# Refining a nanobody against single-stranded DNA-binding protein

The target is single-stranded DNA-binding protein.

Target sequence: MNTNYLENNHLVLVGKVTSDKKFSHEIYGEKFYIFDLEVPRLSGNADIIPITISERLLEKEDLEIDKKIIVEGQFRSYNSYQNERNKLVLTVFAKDVKFIENQDEEIQASKDFVSNEVTLNGYICKKPIYRQTPFGREIADLLLAVNRAYNKSDYIPCIAWGRNARFCENIEVGTEVKVVGRVQSRTYEKKYEDGTSETKVAYEVSISSLEIVKQDDDENQNDMVNEEEQKEAM

Starting nanobody, numbered sequentially along the chain: EVQLVESGGGLVQPGRSLTLSCAASGFTVTIDEMGWYRQAPGKQRELVAAIDDDITKYADSVKGRFTISRDNAKNSIYLQMNSLRPEDTALYYCAAYTRGPNARYYWGQGTQVTVSS

The predicted pose of the binder on its target:
């Protein structure tokens, strides 16, 4: 049954498989795997994005390096406890996958989809950090809390540019916004107190549009997020 | 080791063209922006052009004459300089910027462009 839904976290990626799948976890006998998807930019750069996918989505066709696919799903965060540390992990949770088998299908996909598009409706959960790069480009770092069922939230780093960055400079924590953008990856260096360093990968949404959502929703089917903040009450 | 190496400078007559190249090597992290600065004798260094992914920016004095581009396969940027003028005479520097908790700005050694009759 197709049902009514409120989509505050939706993305589509069109790209190429660039890693083997690796077992991630199992829930009630259903196995989930993680693999990397290479998603090209118009510039010729590419982003390598981790995808979490159920075995059920791979029943008809399995993943192979260099296969082109369309992934539809959500950009999610979760805490991972490893080596006695919590760390925030970002992943694309696949809800659907379609394998592109030939050039006709590839052409059709380019007509049907923007190859990297994410839409988030969430709340500013930290004061945005506005700054200019040495080349004079305006940017703002944002962190959005995007609610899910069962009082869970995804915490999604976003970066705004230019006019959107200036707009964010004075935006209040708790403001509900809708953003459209693309998921991107970047490699950075983390330095430690002992002078050593480690190369890490960050994932974020590069915002193309940002708008404030009114406090009261005309749909009235908006979840009760503003009234019920029971994500982790106890 | 991280390096930015410029090439393509030289002596040219007004109205002619040059292409500058900058090759980046040794970077293990994402380079977020790259660009060109120039410094004429006795003047302060000024931004000429910058590129972040496919978003470009130009100084007003070169807009319409200069074009910055990026080749990710070669990890290089280029500056196509058309309709050169004597006031474009300067030492041209490649620069790169990396974002993150240890944001850092990198410079090349520069390549000289001289526009003279």
């Amino acid at each position: 049954m197709n049902t009514n839904y409120l989509e505050n976290n939706h993305l589509v990626l069109v790209g190429k498989v660039t890693s083997d799948k690796k077992f991630s976890h199992e829930i009630y006998g259903e196995k989930f795997y993680i693999f990397d998807l290479e998603v090209p930019r118009l510039s010729g750069n590419a982003d390598i994005i981790p995808i979490t996918i159920s075995e059920r989505l791979l029943e008809k066709e399995d993943l192979e390096i260099d296969k082109k696919i369309i992934v539809e799903g959500q950009f999610r965060s979760y805490n991972s406890y490893q080596n006695e540390r919590n760390k925030l992990v970002l992943t694309v949770f696949a809800k659907d996958v379609k394998f592109i088998e030939n050039q006709d299908e590839e052409i059709q996909a380019s007509k049907d989809f923007v190859s990297n598009e994410v839409t988030l409706n969430g709340y500013i959960c930290k004061k945005p950090i506005y700054r200019q790069t040495p080349f004079g480009r305006e940017i703002a770092d944002l962190l959005l809390a995007v609610n899910r069922a069962y009082n869970k939230s995804d915490y999604i780093p976003c970066i705004a540019w230019g006019r959107n960055a200036r707009f964010c400079e004075n935006i209040e924590v708790g403001t509900e916004v809708k953003v459209v953008g693309r998921v991107q990856s970047r490699t950075y260096e983390k330095k430690y107190e002992d002078g050593t360093s480690e190369t890490k990968v960050a994932y974020e949404v590069s915002i193309s549009s940002l708008e404030i959502v009114k406090q009261d929703d005309d749909e009235n089917q908006n979840d009760m997020v503003n009234e019920e903040e029971q994500k982790e009450a106890m | 080791e991280v390096q930015l190496v410029e090439s393509g400078g030289g002596l040219v007559q007004p109205g002619r063209s040059l292409t500058l190249s900058c090759a980046a090597s040794g970077f293990t992290v994402t380079i977020d922006e790259m660009g060109w600065y120039r410094q004429a004798p006795g003047k302060q260094r000024e931004l000429v052009a910058a590129i972040d992914d496919d978003i470009t920016k130009y100084a007003d004095s070169v807009k319409g004459r200069f074009t910055i581009s990026r080749d990710n396969a070669k990890n290089s940027i280029y500056l196509q300089m058309n309709s050169l003028r004597p006031e474009d005479t300067a030492l041209y520097y490649c620069a790169a910027y990396t974002r993150g908790p240890n944001a850092r700005y990198y410079w090349g050694q520069g390549t000289q462009v001289t526009v003279s009759s």

All structures and effects here are computed rather than measured, so real binding may differ.

## 1. K57→R

Binder K57, in CDR2, hydrogen-bonds to the backbone of target F135. Substituting arginine is predicted to be helpful, and this candidate becomes the running best. R57 makes the same bond, so any advantage may come from the longer reach and different geometry of its guanidinium group.

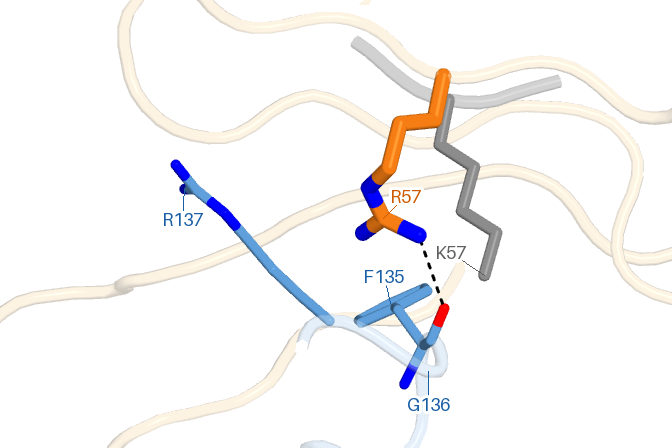
K57→R near target F135, G136 and R137, with the old side chain gray, the new one orange and target residues blue. These views use one predicted model apiece and draw its polar contacts as dashes; some don't hold up in repeat predictions, and the text doesn't count them.

## 2. R104→K

Binder R104, in CDR3, has no stable contact with the target. Lysine is predicted to be harmless but offers no gain, so R104 stays. K104 also fails to engage the target, which probably explains the indifference.

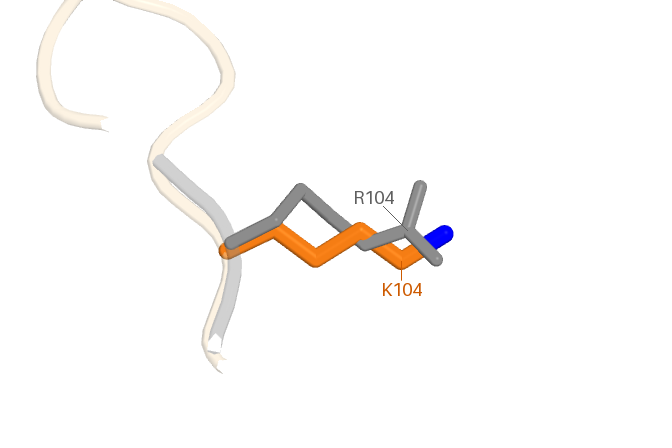
R104→K, with no target residue near enough to be drawn.

## 3. R57→A

This substitution trims away the binder side chain that bonds to the backbone of target F135. It is predicted to diminish binding, and arginine is retained. A57 makes no lasting contact, suggesting that this position needs a long hydrogen-bond donor to reach the target loop.

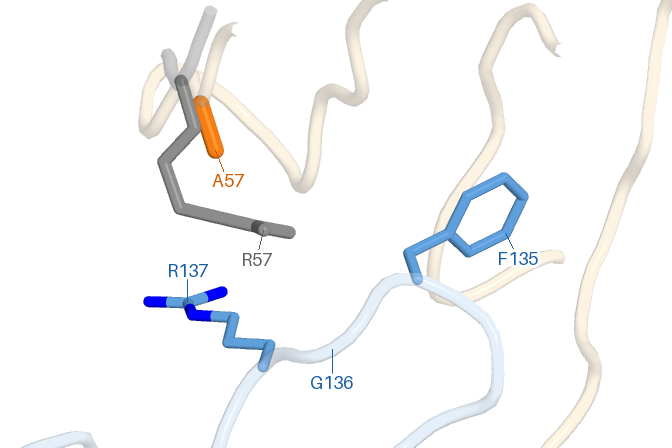
R57→A beside target F135, G136 and R137.

## 4. Y105→L

In CDR3, binder Y105 rests against target P134 and F135. Leucine is predicted to boost binding and joins R57 in the running best. L105 touches the same residues. A smaller, branched hydrophobic group may fit their nonpolar rings more comfortably, although the contacts alone do not explain the gain.

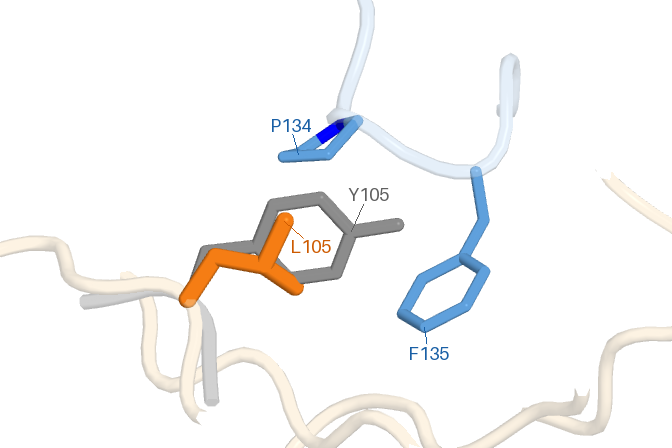
Y105→L against target P134 and F135.

## 5. V29→S

Binder V29, in CDR1, lies along target T187, Y188 and E189. The predicted effect of serine is neutral, and valine stays. S29 hydrogen-bonds to the backbone of target E189, while binder T28 and T30 gain hydrogen bonds to target T187. These polar contacts plausibly offset the lost packing.

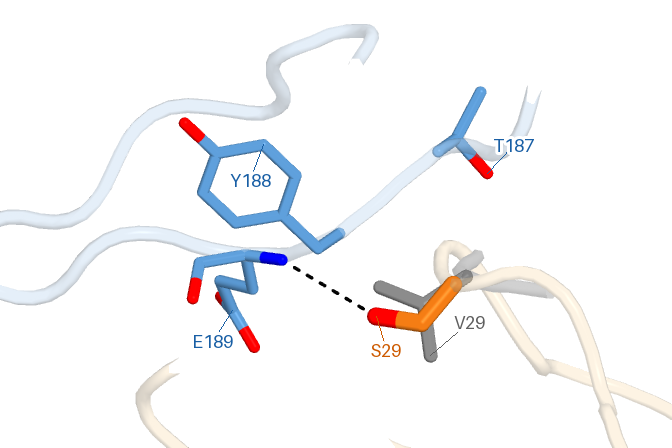
V29→S alongside target T187, Y188 and E189.

## 6. N102→E

Binder N102, in CDR3, forms a hydrogen bond with the backbone of target E189. Glutamate is predicted to leave binding about the same and is not adopted. E102 gives up that bond and leans on target K191, with no salt bridge despite their opposite charges. Neither arrangement seems to contribute much.

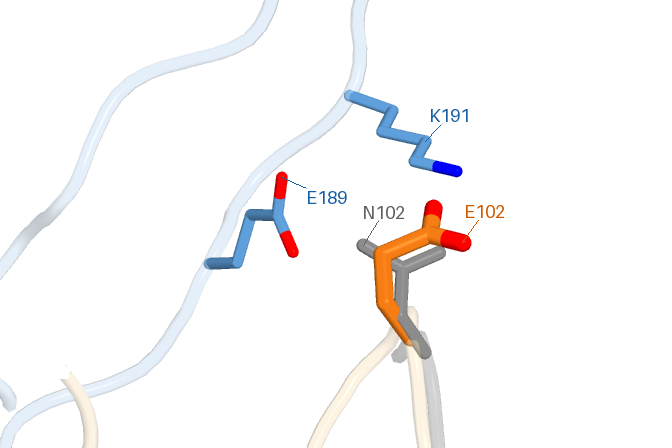
N102→E near target E189 and K191.

## 7. E33→V

In CDR1, binder E33 hydrogen-bonds to target T133 and sits against both T133 and F135. Valine is predicted to be very harmful, so E33 remains. The candidate cannot be placed reliably on the target, leaving no new contacts to interpret. A short, nonpolar side chain cannot supply the hydrogen bond, which may help anchor the complex.

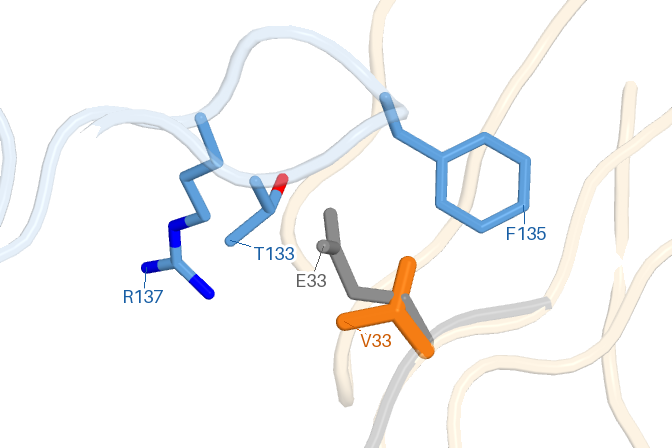
E33→V laid onto the earlier design's pose, with target T133, F135 and R137.

## 8. D53→R

Binder D53, in CDR2, forms salt bridges with target R41 and R182 and a hydrogen bond with target S43. Reversing its charge is predicted to diminish binding sharply, and the candidate is dropped. No trustworthy bound arrangement emerges. The likely cause is that a bulky positive group now faces the arginines that attracted aspartate.

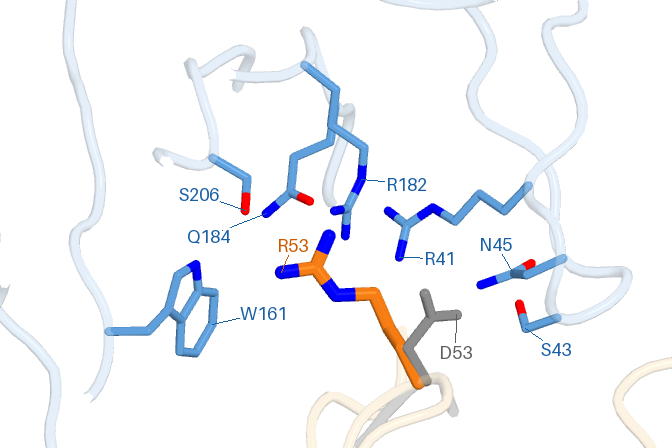
D53→R superimposed on the earlier design's pose, among target residues including R41, S43, N45 and R182.

## 9. V29→F

Here an aromatic ring replaces the binder valine that contacts target T187, Y188 and E189. The substitution is predicted to be harmless, though without benefit, and is not kept. F29 still meets target Y188 and E189 but loses T187. Together with the serine result, this suggests that the position tolerates a range of sizes and polarities.

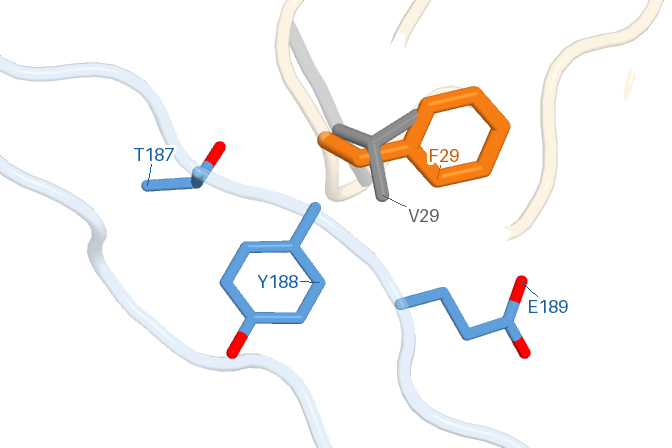
V29→F next to target T187, Y188 and E189.

## 10. T28→H

Binder T28, in CDR1, only grazes target T187 and T199. With histidine, predicted binding hardly moves, and the running best stands. H28 brushes the same residues just as lightly, so the position is probably too peripheral to matter much.

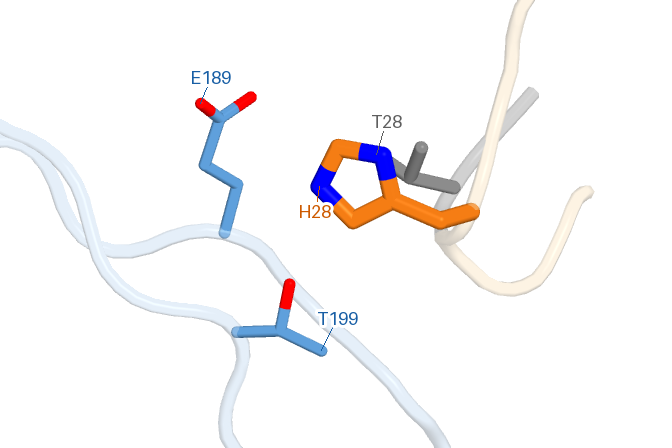
T28→H with target E189 and T199.

## 11. P101→I

Binder P101, in CDR3, sits against the ring of target Y188. Isoleucine is predicted to make little difference, so proline stays. I101 has no consistent target contact, which suggests that the proline's packing adds little.

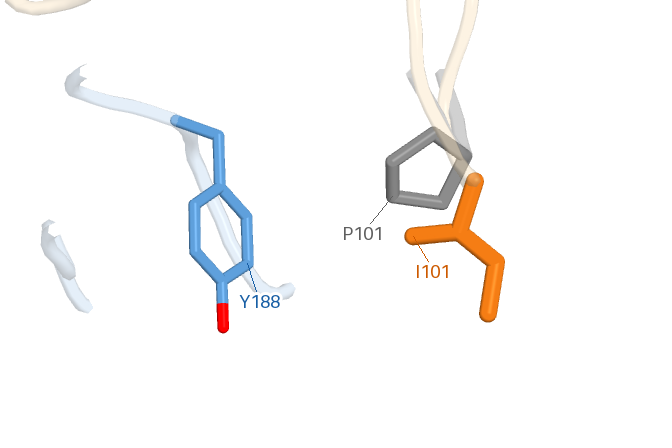
P101→I near target Y188.

## 12. D32→E

In CDR1, binder D32 makes a salt bridge with target R186. Lengthening it to glutamate is predicted to be harmful, and aspartate is retained. E32 only skims target W161 and R186. Binder E33 also loses its packing against target T133, and binder R57 loses a contact with target G136. The extra methylene probably misplaces the charge and disturbs the surrounding fit.

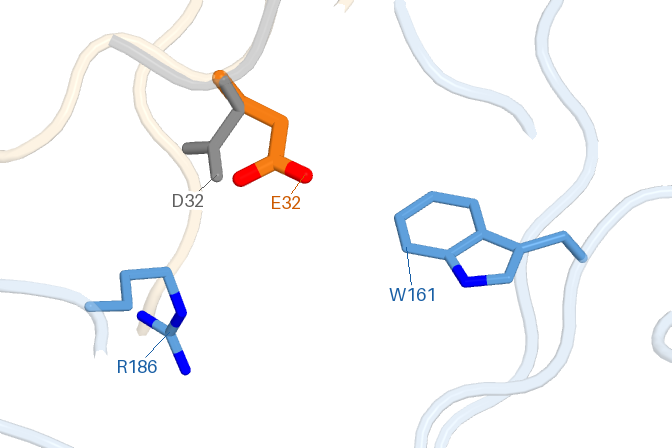
D32→E beside target W161 and R186.

## 13. I55→S

Binder I55, in CDR2, presses against target R137. Serine is predicted to boost binding, and the running best now carries K57→R + Y105→L + I55→S.

S55 itself has no stable target contact, but binder D54 now lies against target R137 and forms a salt bridge with it. Binder R57 leaves target G136 and sits near the like charge of R137. Removing the bulky isoleucine may let the salt bridge form, apparently outweighing that repulsion.

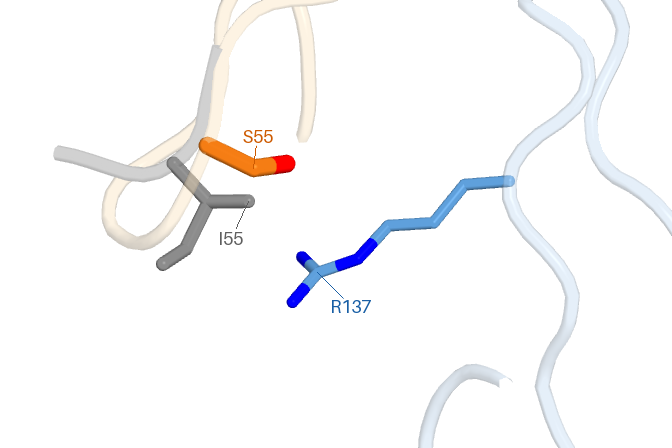
I55→S near target R137.

## 14. R57→K

Binder R57 now bonds to the backbone of target F135 and rests against target R137. Restoring the original lysine is predicted to be strongly harmful, so arginine stays.

K57 keeps the backbone bond and touches target F135, but the whole nanobody shifts. Binder E33 gains contacts with target P134, F135 and R137, while binder V29 loses its packing against target T187 and E189, and binder T30 against target R186. As in the first candidate, arginine is favored. The wider gap here suggests that it has become more important for holding the orientation since the other substitutions were added.

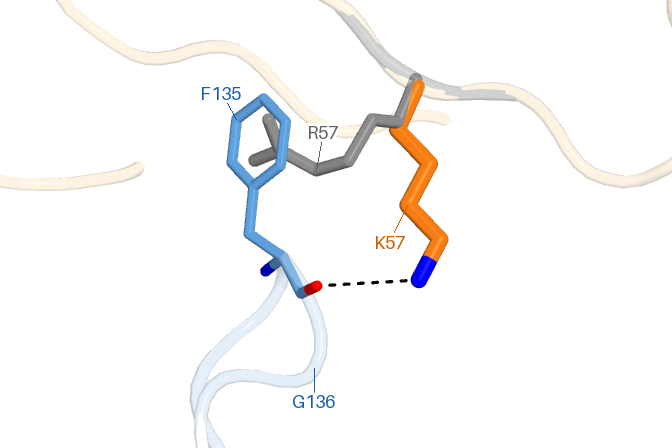
R57→K with the old binder laid onto the new pose, near target F135 and G136.

## 15. E33→F

In the running best, binder E33 hydrogen-bonds to target T133 and nestles among T133, F135 and R137. Phenylalanine is predicted to diminish binding greatly and is discarded. F33 touches all of these and target W161 too, but makes no hydrogen bond. Since valine also fares badly, the site appears to need glutamate's polarity, and perhaps its charge near target R137, more than extra packing.

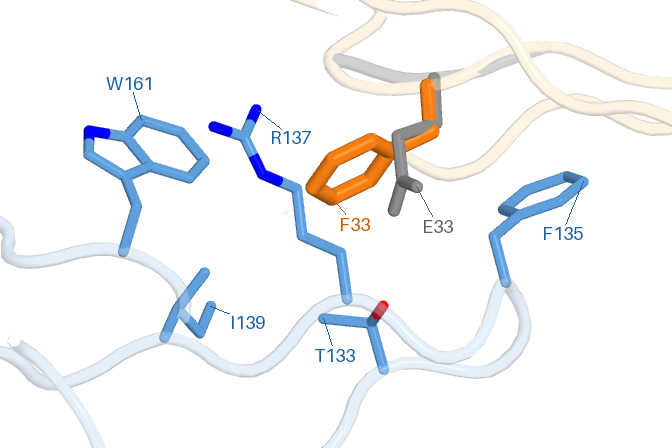
E33→F among target T133, F135, R137, I139 and W161.

## 16. N102→D

Binder N102 bonds to the backbone of target E189 and, in the running best, also contacts target K191. Aspartate is predicted to be neutral and is not carried forward. D102 makes only glancing contact with either residue. As with glutamate, losing the hydrogen bond seems to cost little.

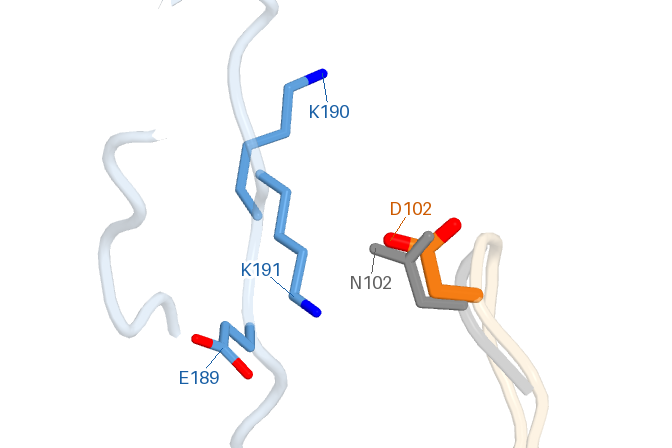
N102→D alongside target E189, K190 and K191.

## 17. L105→M

Binder L105 lies against target P134 and F135. Methionine is predicted to be harmless but no better, so leucine stays. M105 keeps the same contacts, consistent with a patch that suits medium-sized hydrophobic side chains better than tyrosine.

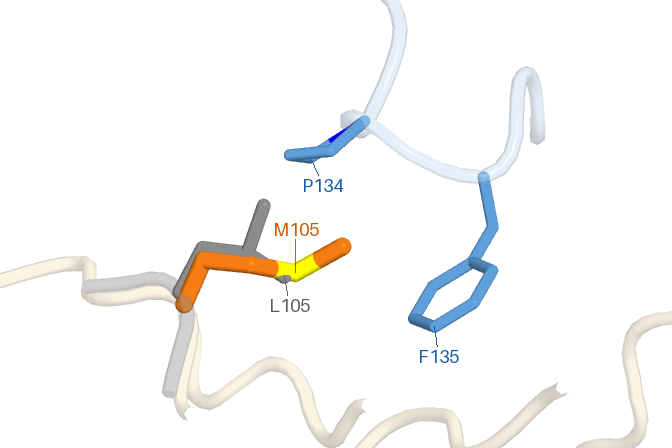
L105→M against target P134 and F135.

## What this target wants from a binder

The best design overall is candidate 13, with K57→R + Y105→L + I55→S. It is predicted to bind far better than the starting nanobody, and its interface is modelled with confidence.

Final sequence: EVQLVESGGGLVQPGRSLTLSCAASGFTVTIDEMGWYRQAPGKQRELVAAIDDDSTRYADSVKGRFTISRDNAKNSIYLQMNSLRPEDTALYYCAAYTRGPNARLYWGQGTQVTVSS

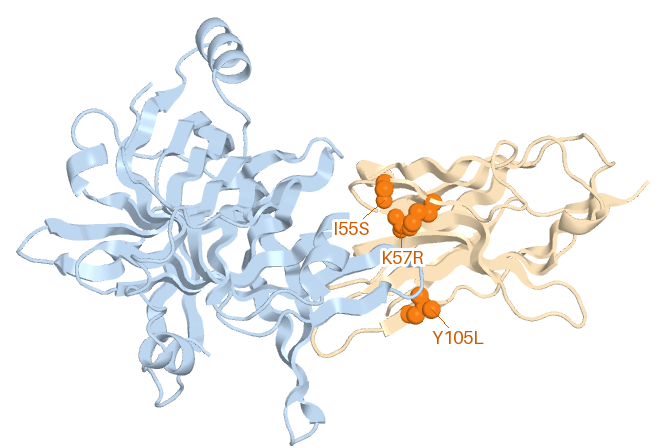
The whole final complex, with the target pale blue, the binder pale orange and side chains that differ from the start as orange spheres.

The predictions favor well-placed acidic residues facing the target's arginines. Binder D32 pairs with target R186, binder D53 with target R41, and binder D52 and D54 with target R137. Binder E33 lies beside that last arginine and hydrogen-bonds to target T133. A small serine at binder position 55 appears to give D54 access to its partner.

At the target's P134–F135 loop, the predictions favor arginine at binder position 57 to reach the backbone, and leucine or methionine at 105 to cover the rings. Binder Y37, L47, A50, A95 and Y97 also surround target F135, and binder R99 forms a salt bridge with target E204, though no candidate tests these positions.

Binder positions 28, 29, 101, 102 and 104 accept the substitutions tried without a predicted gain. The changes the predictions argue against are hydrophobic residues at 33, a charge reversal at 53, a longer acid at 32, and alanine or lysine at 57. Positions 32 and 57 suggest that keeping the charge is not enough when a side chain's length or shape changes.